# Side-chain swaps in an antibody Fv against a Zobellia galactanivorans protein

The target was a T9SS type A sorting domain-containing protein from Zobellia galactanivorans.

Target sequence: MEAHPILGRDIYPNPVLDGILYLEGIDADTKNISIYSMMGYRVKSWVPDTSTKTPSIDLGQLDTGTYIMVIESNKRKIIKMIYKV

Starting Fv, numbered sequentially along each chain: VH: EVQLEQSGAELMKPGASVKISCKATGYSFTSYIMEWIKQRPGHSLEWIGEIITGNGKTYYNEKVKGKVTFTADASSNTAYMQLSSLTSEDSAVYYCARNNDGELYWGQGTTLTVSS VL: DIELTQSPATLSVTPGDSVSLSCRASQSVFILLHWYQQKSHESPRLLIKYADLLESGIPSRFSGSGSGTDFTLSINSVETEDFGVYFCQQTKKRPYTFGGGTKLDIK

Folding the sequences together gives this model.
């Protein structure tokens, strides 16, 4: 039973109100994070700095809309919806 | 631990108004969308709408426009849904749910009974 | 609005049976389709997110498949604790909508 609902594997704020998205509790072995538009285009991709508890990413250049974030590690793939305002 | 504690059951008469509360603990209240969902007995779930608790912007299902109003109080970490001009069609369980990333974390529900 | 049609409406099974529940969308929802279980007098519980990703803590006998308009929730070897109502939900487009539900009765 994998039970980490309180480990802060949250992204916030969601919606992204001021362009900055914080990533809490991502796996230390995370290889890549990608953001896709609803049309399937990858609009951003990077390797996060997992040495900090809450790495962040500037999404200020993304248009208002809904996006899909894919977080990949050796253990799992995590998908999260992002709402950009 | 994420918790959404909703106010208790309500017994109301037609024509009245009611305000259901949803107190959030265990996460940053203003960082996420709060959804509201209705379920009549023996029926499916119906999305009522949502409030972006960080800026107060609301979206309502067109079917409930004029019936419901969402508010949020960041100082108390509490979201509210007010239902007006109650009829028997409003008898249902009402849920709040935190929308983190397309996944919902649900409150326990508030049962509203509207009868004469 | 995107309508979600679930079938069958009711399914009566014996523990140990394997079952599949259908959810069909009136237009493409890509993979933004989620499955919930609801037991009597309880809040819905997330089982499968994004069509096929098993939520943490959910038994591996549950699985999801599909994309676009046709989605399936499968339960391999149903257990007595699995009875309840199963709903699909789309989050592609507001208003977000739920299917009508499939009631799983255990004989």
């Amino acid at each position: 039973m994998e039970a980490h609902p309180i480990l802060g594997r949250d992204i916030y704020p969601n919606p992204v109100l001021d362009g900055i998205l914080y990533l809490e509790g991502i796996d230390a072995d995370t290889k890549n994070i990608s953001i896709y538009s609803m049309m399937g285009y990858r609009v951003k991709s990077w390797v996060p700095d997992t040495s900090t508890k809450t790495p962040s990413i500037d999404l200020g250049q993304l248009d208002t809309g809904t996006y899909i974030m894919v977080i990949e590690s050796n253990k799992r793939k995590i998908i999260k919806m992002i709402y950009k305002v | 631990e994420v918790q959404l504690e909703q106010s208790g059951a309500e017994l109301m008469k037609p024509g009245a108004s009611v305000k259901i509360s949803c107190k959030a603990t265990g996460y940053s209240f203003t960082s996420y969308i709060m959804e509201w969902i209705k379920q009549r007995p023996g029926h499916s779930l119906e999305w009522i709408g949502e409030i972006i608790t960080g800026n107060g912007k609301t979206y309502y299902n067109e079917k409930v426009k004029g019936k419901v109003t969402f508010t949020a109080d960041a100082s108390s970490n509490t979201a509210y849904m007010q239902l007006s001009s109650l009829t028997s069609e409003d008898s249902a369980v009402y849920y709040c749910a935190r929308n983190n990333d397309g996944e919902l974390y649900w409150g326990q529900g508030t049962t509203l009974t509207v009868s004469s | 609005d995107i309508e979600l049609t679930q079938s069958p409406a009711t399914l009566s099974v014996t523990p140990g049976d394997s079952v599949s529940l259908s959810c069909r969308a009136s237009q493409s929802v890509f993979i933004l389709l989620h499955w919930y279980q609801q037991k009597s007098h309880e809040s819905p519980r997330l089982l499968i997110k994004y069509a096929d990703l098993l939520e943490s803590g959910i038994p591996s006998r549950f699985s999801g498949s599909g994309s676009g308009t046709d989605f399936t929730l499968s339960i391999n070897s149903v257990e007595t604790e699995d009875f309840g109502v199963y709903f699909c939900q789309q989050t592609k487009k507001r208003p977000y909508t739920f299917g009508g539900g499939t009631k799983l009765d255990i004989k």

All structures and changes in binding were computed predictions, and none was measured in the laboratory.

## Step 1: VH Tyr32 and VH Asp101

This step put histidine in place of VH Tyr32, which lay against target Asp10, and arginine in place of VH Asp101. The aspartate touched target Ile11, formed a salt bridge with Lys80 and shared a backbone hydrogen bond with Met81. Predicted affinity turned out lower than for the starting design, which remained the reference, the best design so far. The variant could not be placed reliably on the target. Arginine may have repelled target Lys80, but the swaps were not tested separately.

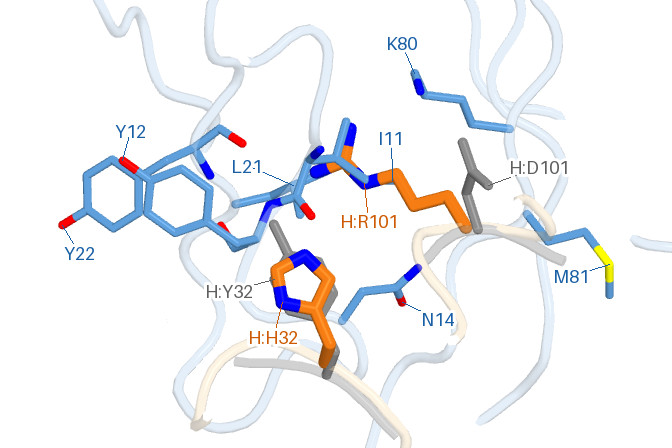
VH Arg101 and His32 (orange) and the old side chains (gray), overlaid on the earlier pose near target Ile11, Tyr12, Lys80 and Met81 (blue). Dashes in these pictures mark polar contacts in a single prediction; the text goes by what most predictions agree on, which may be fewer bonds.

## Step 2: VH Ile33

Threonine was tried in place of VH Ile33, which rested against target Pro15 and Tyr83. Built into the reference, the swap loosened predicted binding and was dropped. No dependable binding position emerged. The smaller, more polar threonine probably covered the two rings less well.

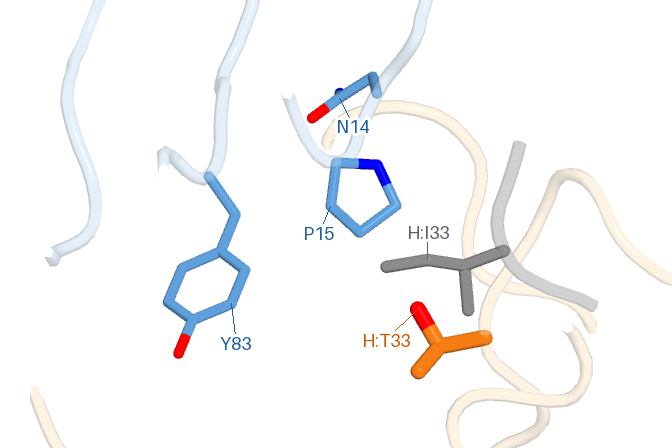
Threonine in place of VH Ile33, with target Asn14, Pro15 and Tyr83.

## Step 3: VH Asn99 and VH Asp101

Methionine in place of VH Asn99 was combined with valine in place of VH Asp101. The asparagine touched and hydrogen-bonded to target Tyr83, while the aspartate paired with target Lys80. The combination was predicted to be affinity-reducing and was not kept. Its placement was uncertain. Neither nonpolar side chain could reproduce the polar interaction it replaced, and either loss may have been responsible.

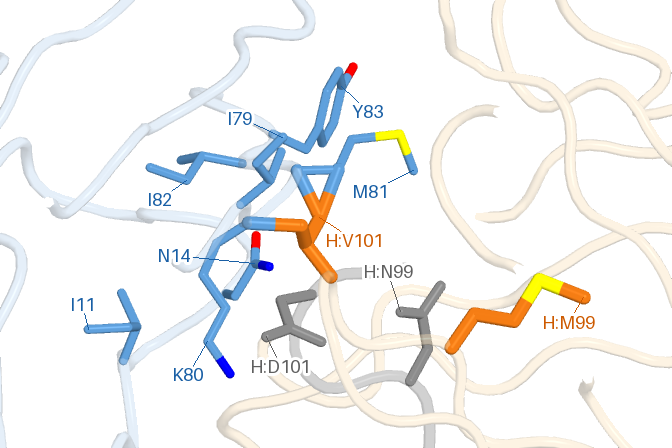
The VH Met99 and Val101 swaps, with target Lys80, Met81 and Tyr83.

## Step 4: VH Ser31

Leucine went in place of VH Ser31, which touched target Tyr12 and Pro13 and bonded backbone to backbone with Asn14. The variant's affinity was estimated to be far higher, and it became the reference. Leucine kept all these contacts, and neighbouring VH Tyr32 gained one with target Asn14. The larger nonpolar side chain probably buried the tyrosine and proline rings more fully, while the backbone bond needed no particular side chain.

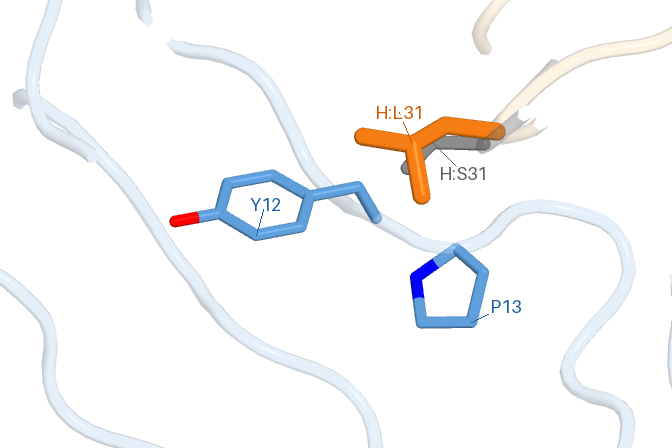
Leucine in place of VH Ser31, with target Tyr12 and Pro13.

## Step 5: VL Lys92

Asparagine was introduced in place of VL Lys92, which lay against target Met38. The computed change in binding was a decrease, so lysine stayed. Asparagine only grazed Met38. Elsewhere, VL Phe30 gained a contact with target Gly40, and VH Tyr32 lost its contact with target Asn14. Lysine's long hydrocarbon stem may have suited methionine better than a short polar amide did.

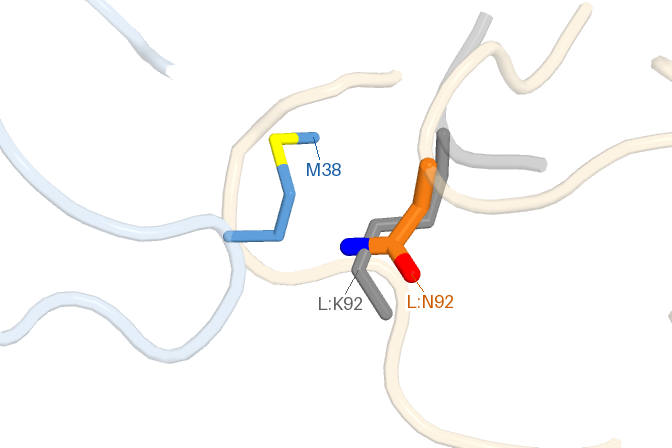
Asparagine in place of VL Lys92, with target Met38.

## Step 6: VH Asn100

This step put threonine in place of VH Asn100, whose backbone hydrogen-bonded to target Asn14 in the reference. Modelled recognition of the target improved, and the swap was carried forward. Threonine made the same backbone bond, so the contacts did not explain the gain. Its branched side chain might have steadied the CDR-H3 loop.

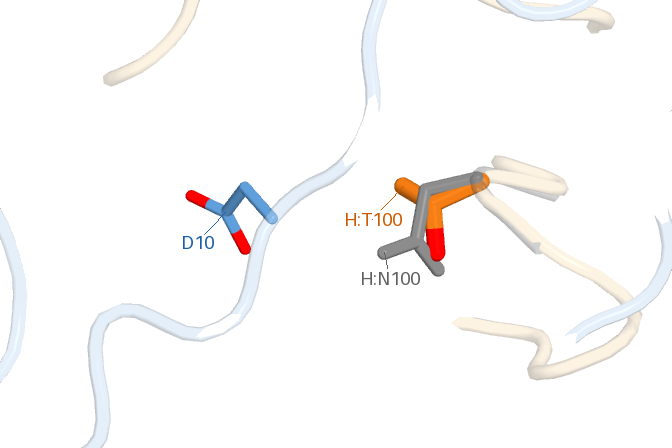
Threonine in place of VH Asn100, with target Asp10.

## Step 7: VL Leu32

Arginine was tried in place of VL Leu32, which nestled against target Met38, Ile68 and Met81. Predicted affinity after the swap turned out far lower, and the reference stood. No trustworthy complex was obtained. These target side chains formed a hydrophobic patch, where burying a long, charged residue would probably be costly.

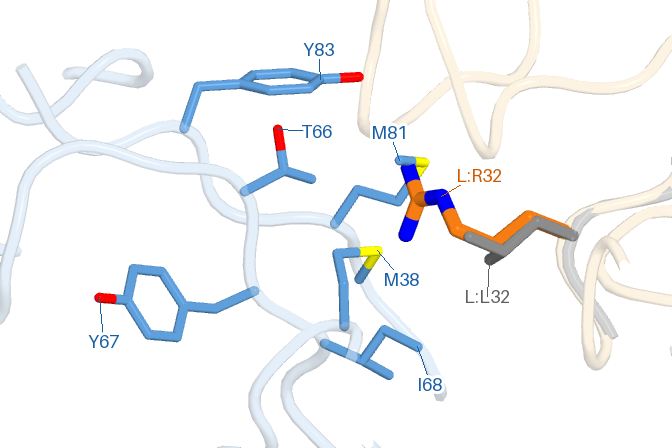
Arginine in place of VL Leu32, overlaid on the earlier pose with target Met38, Ile68 and Met81.

## Step 8: VH Gly102

Glutamate went in place of VH Gly102, which only brushed target Met81 and Tyr83. Engineered into the reference, it greatly loosened predicted binding and was discarded. The variant's position on the target was unresolved. There may have been no room for a charged side chain, or CDR-H3 may have needed a backbone shape that glycine adopts most easily.

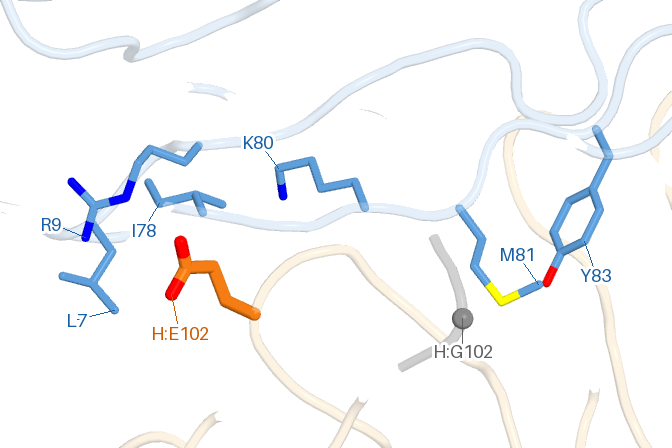
Glutamate in place of VH Gly102, overlaid on the earlier pose with target Lys80, Met81 and Tyr83.

## Step 9: VH Ile52 and VL Phe30

Tyrosine in place of VH Ile52 was paired with isoleucine in place of VL Phe30. The old residues touched target Pro15 and Ile68, respectively. The pair was predicted to be affinity-enhancing, and both swaps entered the reference.

VH Tyr52 kept the contact with target Pro15 and also reached Val85. VL Ile30 only skimmed target Met38, and VL Lys92 no longer rested against that residue. Wider coverage by the aromatic ring may have outweighed the VL losses, but neither swap could be credited alone.

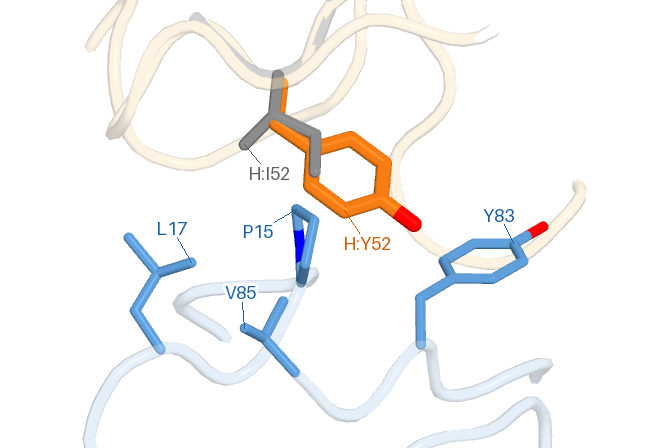
Tyrosine in place of VH Ile52, with target Pro15, Leu17, Tyr83 and Val85.

## Step 10: VH Asn99

Phenylalanine was introduced in place of VH Asn99, which still touched and hydrogen-bonded to target Tyr83. Affinity was estimated to be far below that of the reference, and asparagine was retained. The variant had no reliable bound arrangement. The ring could not supply the hydrogen bond and may have crowded the site. A need for a compact polar residue here would also fit step 3, although two swaps were involved there.

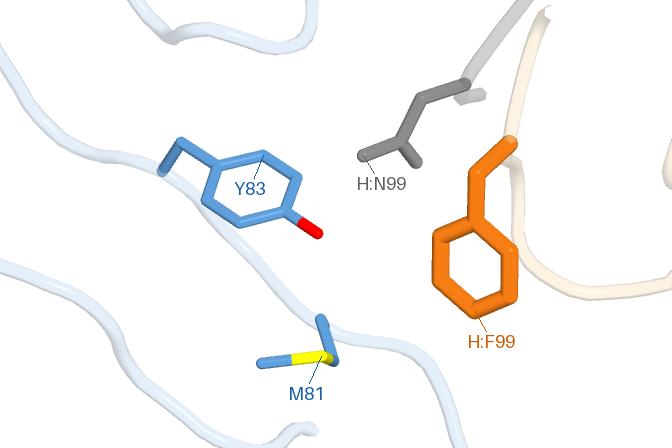
Phenylalanine in place of VH Asn99, overlaid on the earlier pose with target Met81 and Tyr83.

## Step 11: VL Tyr96

This step put threonine in place of VL Tyr96, which made only marginal contact with target Tyr83. Computed binding showed essentially no change, and the reference kept its tyrosine. Threonine had no persistent contact with the target, suggesting that the ring's light touch had contributed little.

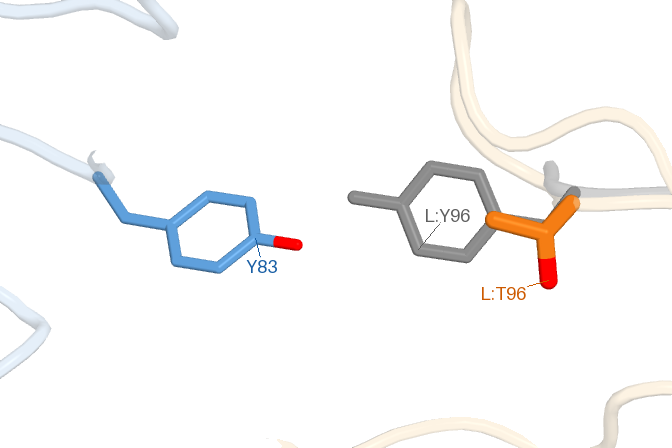
Threonine in place of VL Tyr96, with target Tyr83.

## Step 12: VH Leu31

Methionine was tried in place of VH Leu31, which covered target Tyr12 and Pro13 and shared a backbone bond with Asn14. Modelled recognition was about equal to that of the reference, so leucine stayed. Methionine reproduced all these contacts. Together with step 4, this suggested that the site favored nonpolar bulk without demanding one exact shape.

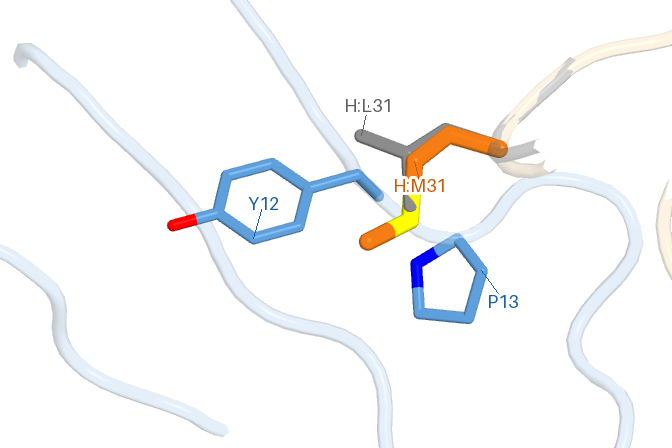
Methionine in place of VH Leu31, with target Tyr12 and Pro13.

## Step 13: VH Gly54

Aspartate went in place of VH Gly54, which lay just within reach of target Leu17. Predicted affinity came out far lower, and the swap was dropped. The Fv could not be positioned with confidence. A carboxylate beside the nonpolar leucine may have been unfavorable, or losing glycine may have strained the CDR-H2 loop.

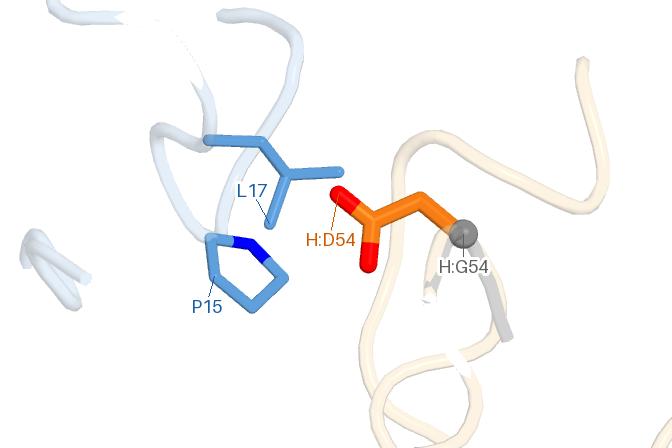
Aspartate in place of VH Gly54, overlaid on the earlier pose with target Pro15 and Leu17.

## Step 14: VL Leu53

Glutamate was introduced in place of VL Leu53, which leaned on target Ile79. The swap roughly preserved predicted binding, and the reference was left as it was. Glutamate made only glancing contact with target Ile78 and Ile79. This position probably lay at the rim of the interface, where a charge could stay exposed to water.

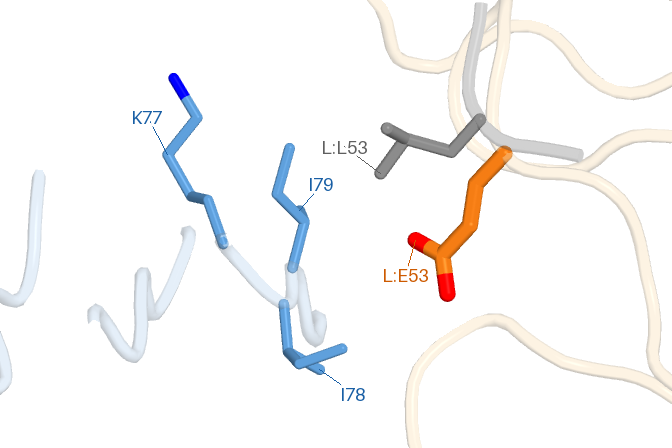
Glutamate in place of VL Leu53, with target Lys77, Ile78 and Ile79.

## Step 15: VH Tyr32 and VL Tyr50

Phenylalanine in place of VH Tyr32 was combined with leucine in place of VL Tyr50. In the reference, VH Tyr32 touched target Tyr12 and Asn14 and hydrogen-bonded to the Ile11 backbone. VL Tyr50 touched target Ile79 and Met81 and hydrogen-bonded to the Met81 backbone. The pair was predicted to be strongly affinity-reducing and was not adopted.

Both new residues kept the packing partners but lost the hydrogen bonds, and VL Lys49 came close to the like-charged target Lys80. The tyrosine hydroxyls probably helped anchor the Fv, although each swap's share of the loss was unknown.

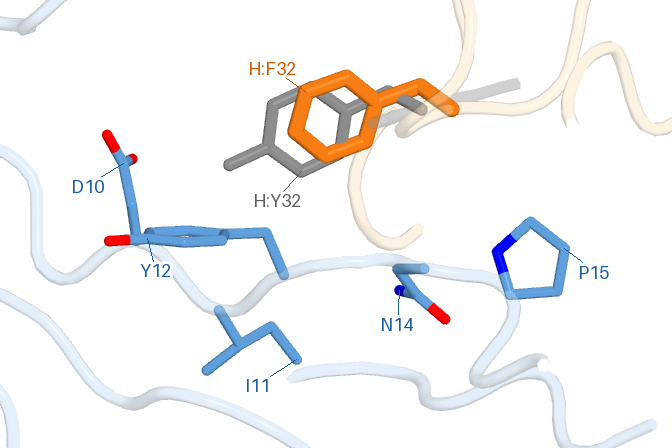
Phenylalanine in place of VH Tyr32, with target Ile11, Tyr12 and Asn14.

## Step 16: VH Arg98

Serine was tried in place of VH Arg98, which had formed a salt bridge with target Asp10 in the starting design but had no stable target contact in the reference. Affinity was estimated to be far lower, and arginine stayed. No reliable complex emerged, and the reference's contacts did not explain the loss. Arginine may have supported the base of CDR-H3 or attracted target Asp10 from a distance.

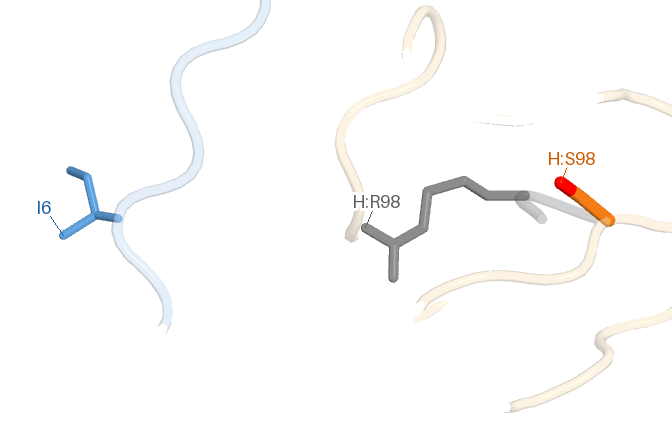
Serine in place of VH Arg98, with target Ile6.

## The best design and what the predictions favored

The best design came from step 9 and carried VH Leu31, VH Tyr52, VH Thr100 and VL Ile30. It was predicted to bind far better than the starting Fv, and its interface was modelled with confidence.

Final sequence: VH: EVQLEQSGAELMKPGASVKISCKATGYSFTLYIMEWIKQRPGHSLEWIGEIYTGNGKTYYNEKVKGKVTFTADASSNTAYMQLSSLTSEDSAVYYCARNTDGELYWGQGTTLTVSS VL: DIELTQSPATLSVTPGDSVSLSCRASQSVIILLHWYQQKSHESPRLLIKYADLLESGIPSRFSGSGSGTDFTLSINSVETEDFGVYFCQQTKKRPYTFGGGTKLDIK

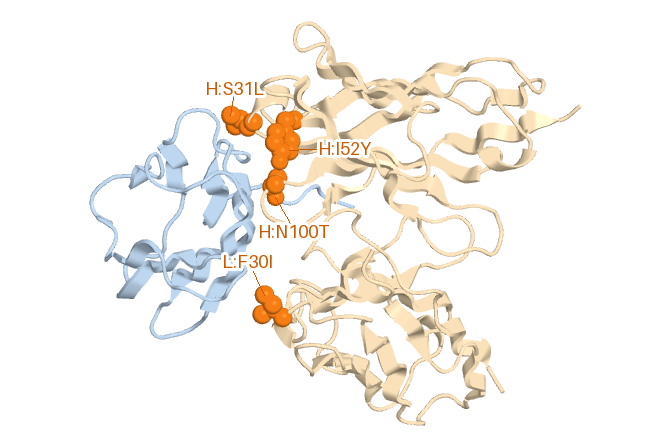
The final complex, with the target in pale blue, the Fv in pale orange and the side chains that differ from the start as orange spheres.

The predictions favored nonpolar cover over two target surfaces. On the first, leucine or methionine at VH 31 suited target Tyr12 and Pro13, and VH Ile33 suited target Pro15 and Tyr83. VH Tyr52 extended this cover to target Val85, although it was tested only alongside VL Ile30. On the second, VL Leu32 met target Met38, Ile68 and Met81, with VL Tyr50 and Thr91 also lying against Met81.

The favored polar groups had specific partners: VH Asn99 with target Tyr83, VH Asp101 with target Lys80, and VH Tyr32 and VL Tyr50 with the target backbone. Of these positions, only VH 99 was changed alone. Threonine was preferred to asparagine at VH 100, and lysine to asparagine at VL 92.

The predictions argued against placing a positive charge at VL 32, adding hydrophobic bulk at VH 99, or removing both backbone-binding tyrosines. Sparse contact did not make a position safe to change. VL 53 and VL 96 tolerated their swaps, but predicted binding fell sharply when VH Gly54 or Gly102 became acidic or VH Arg98 became serine.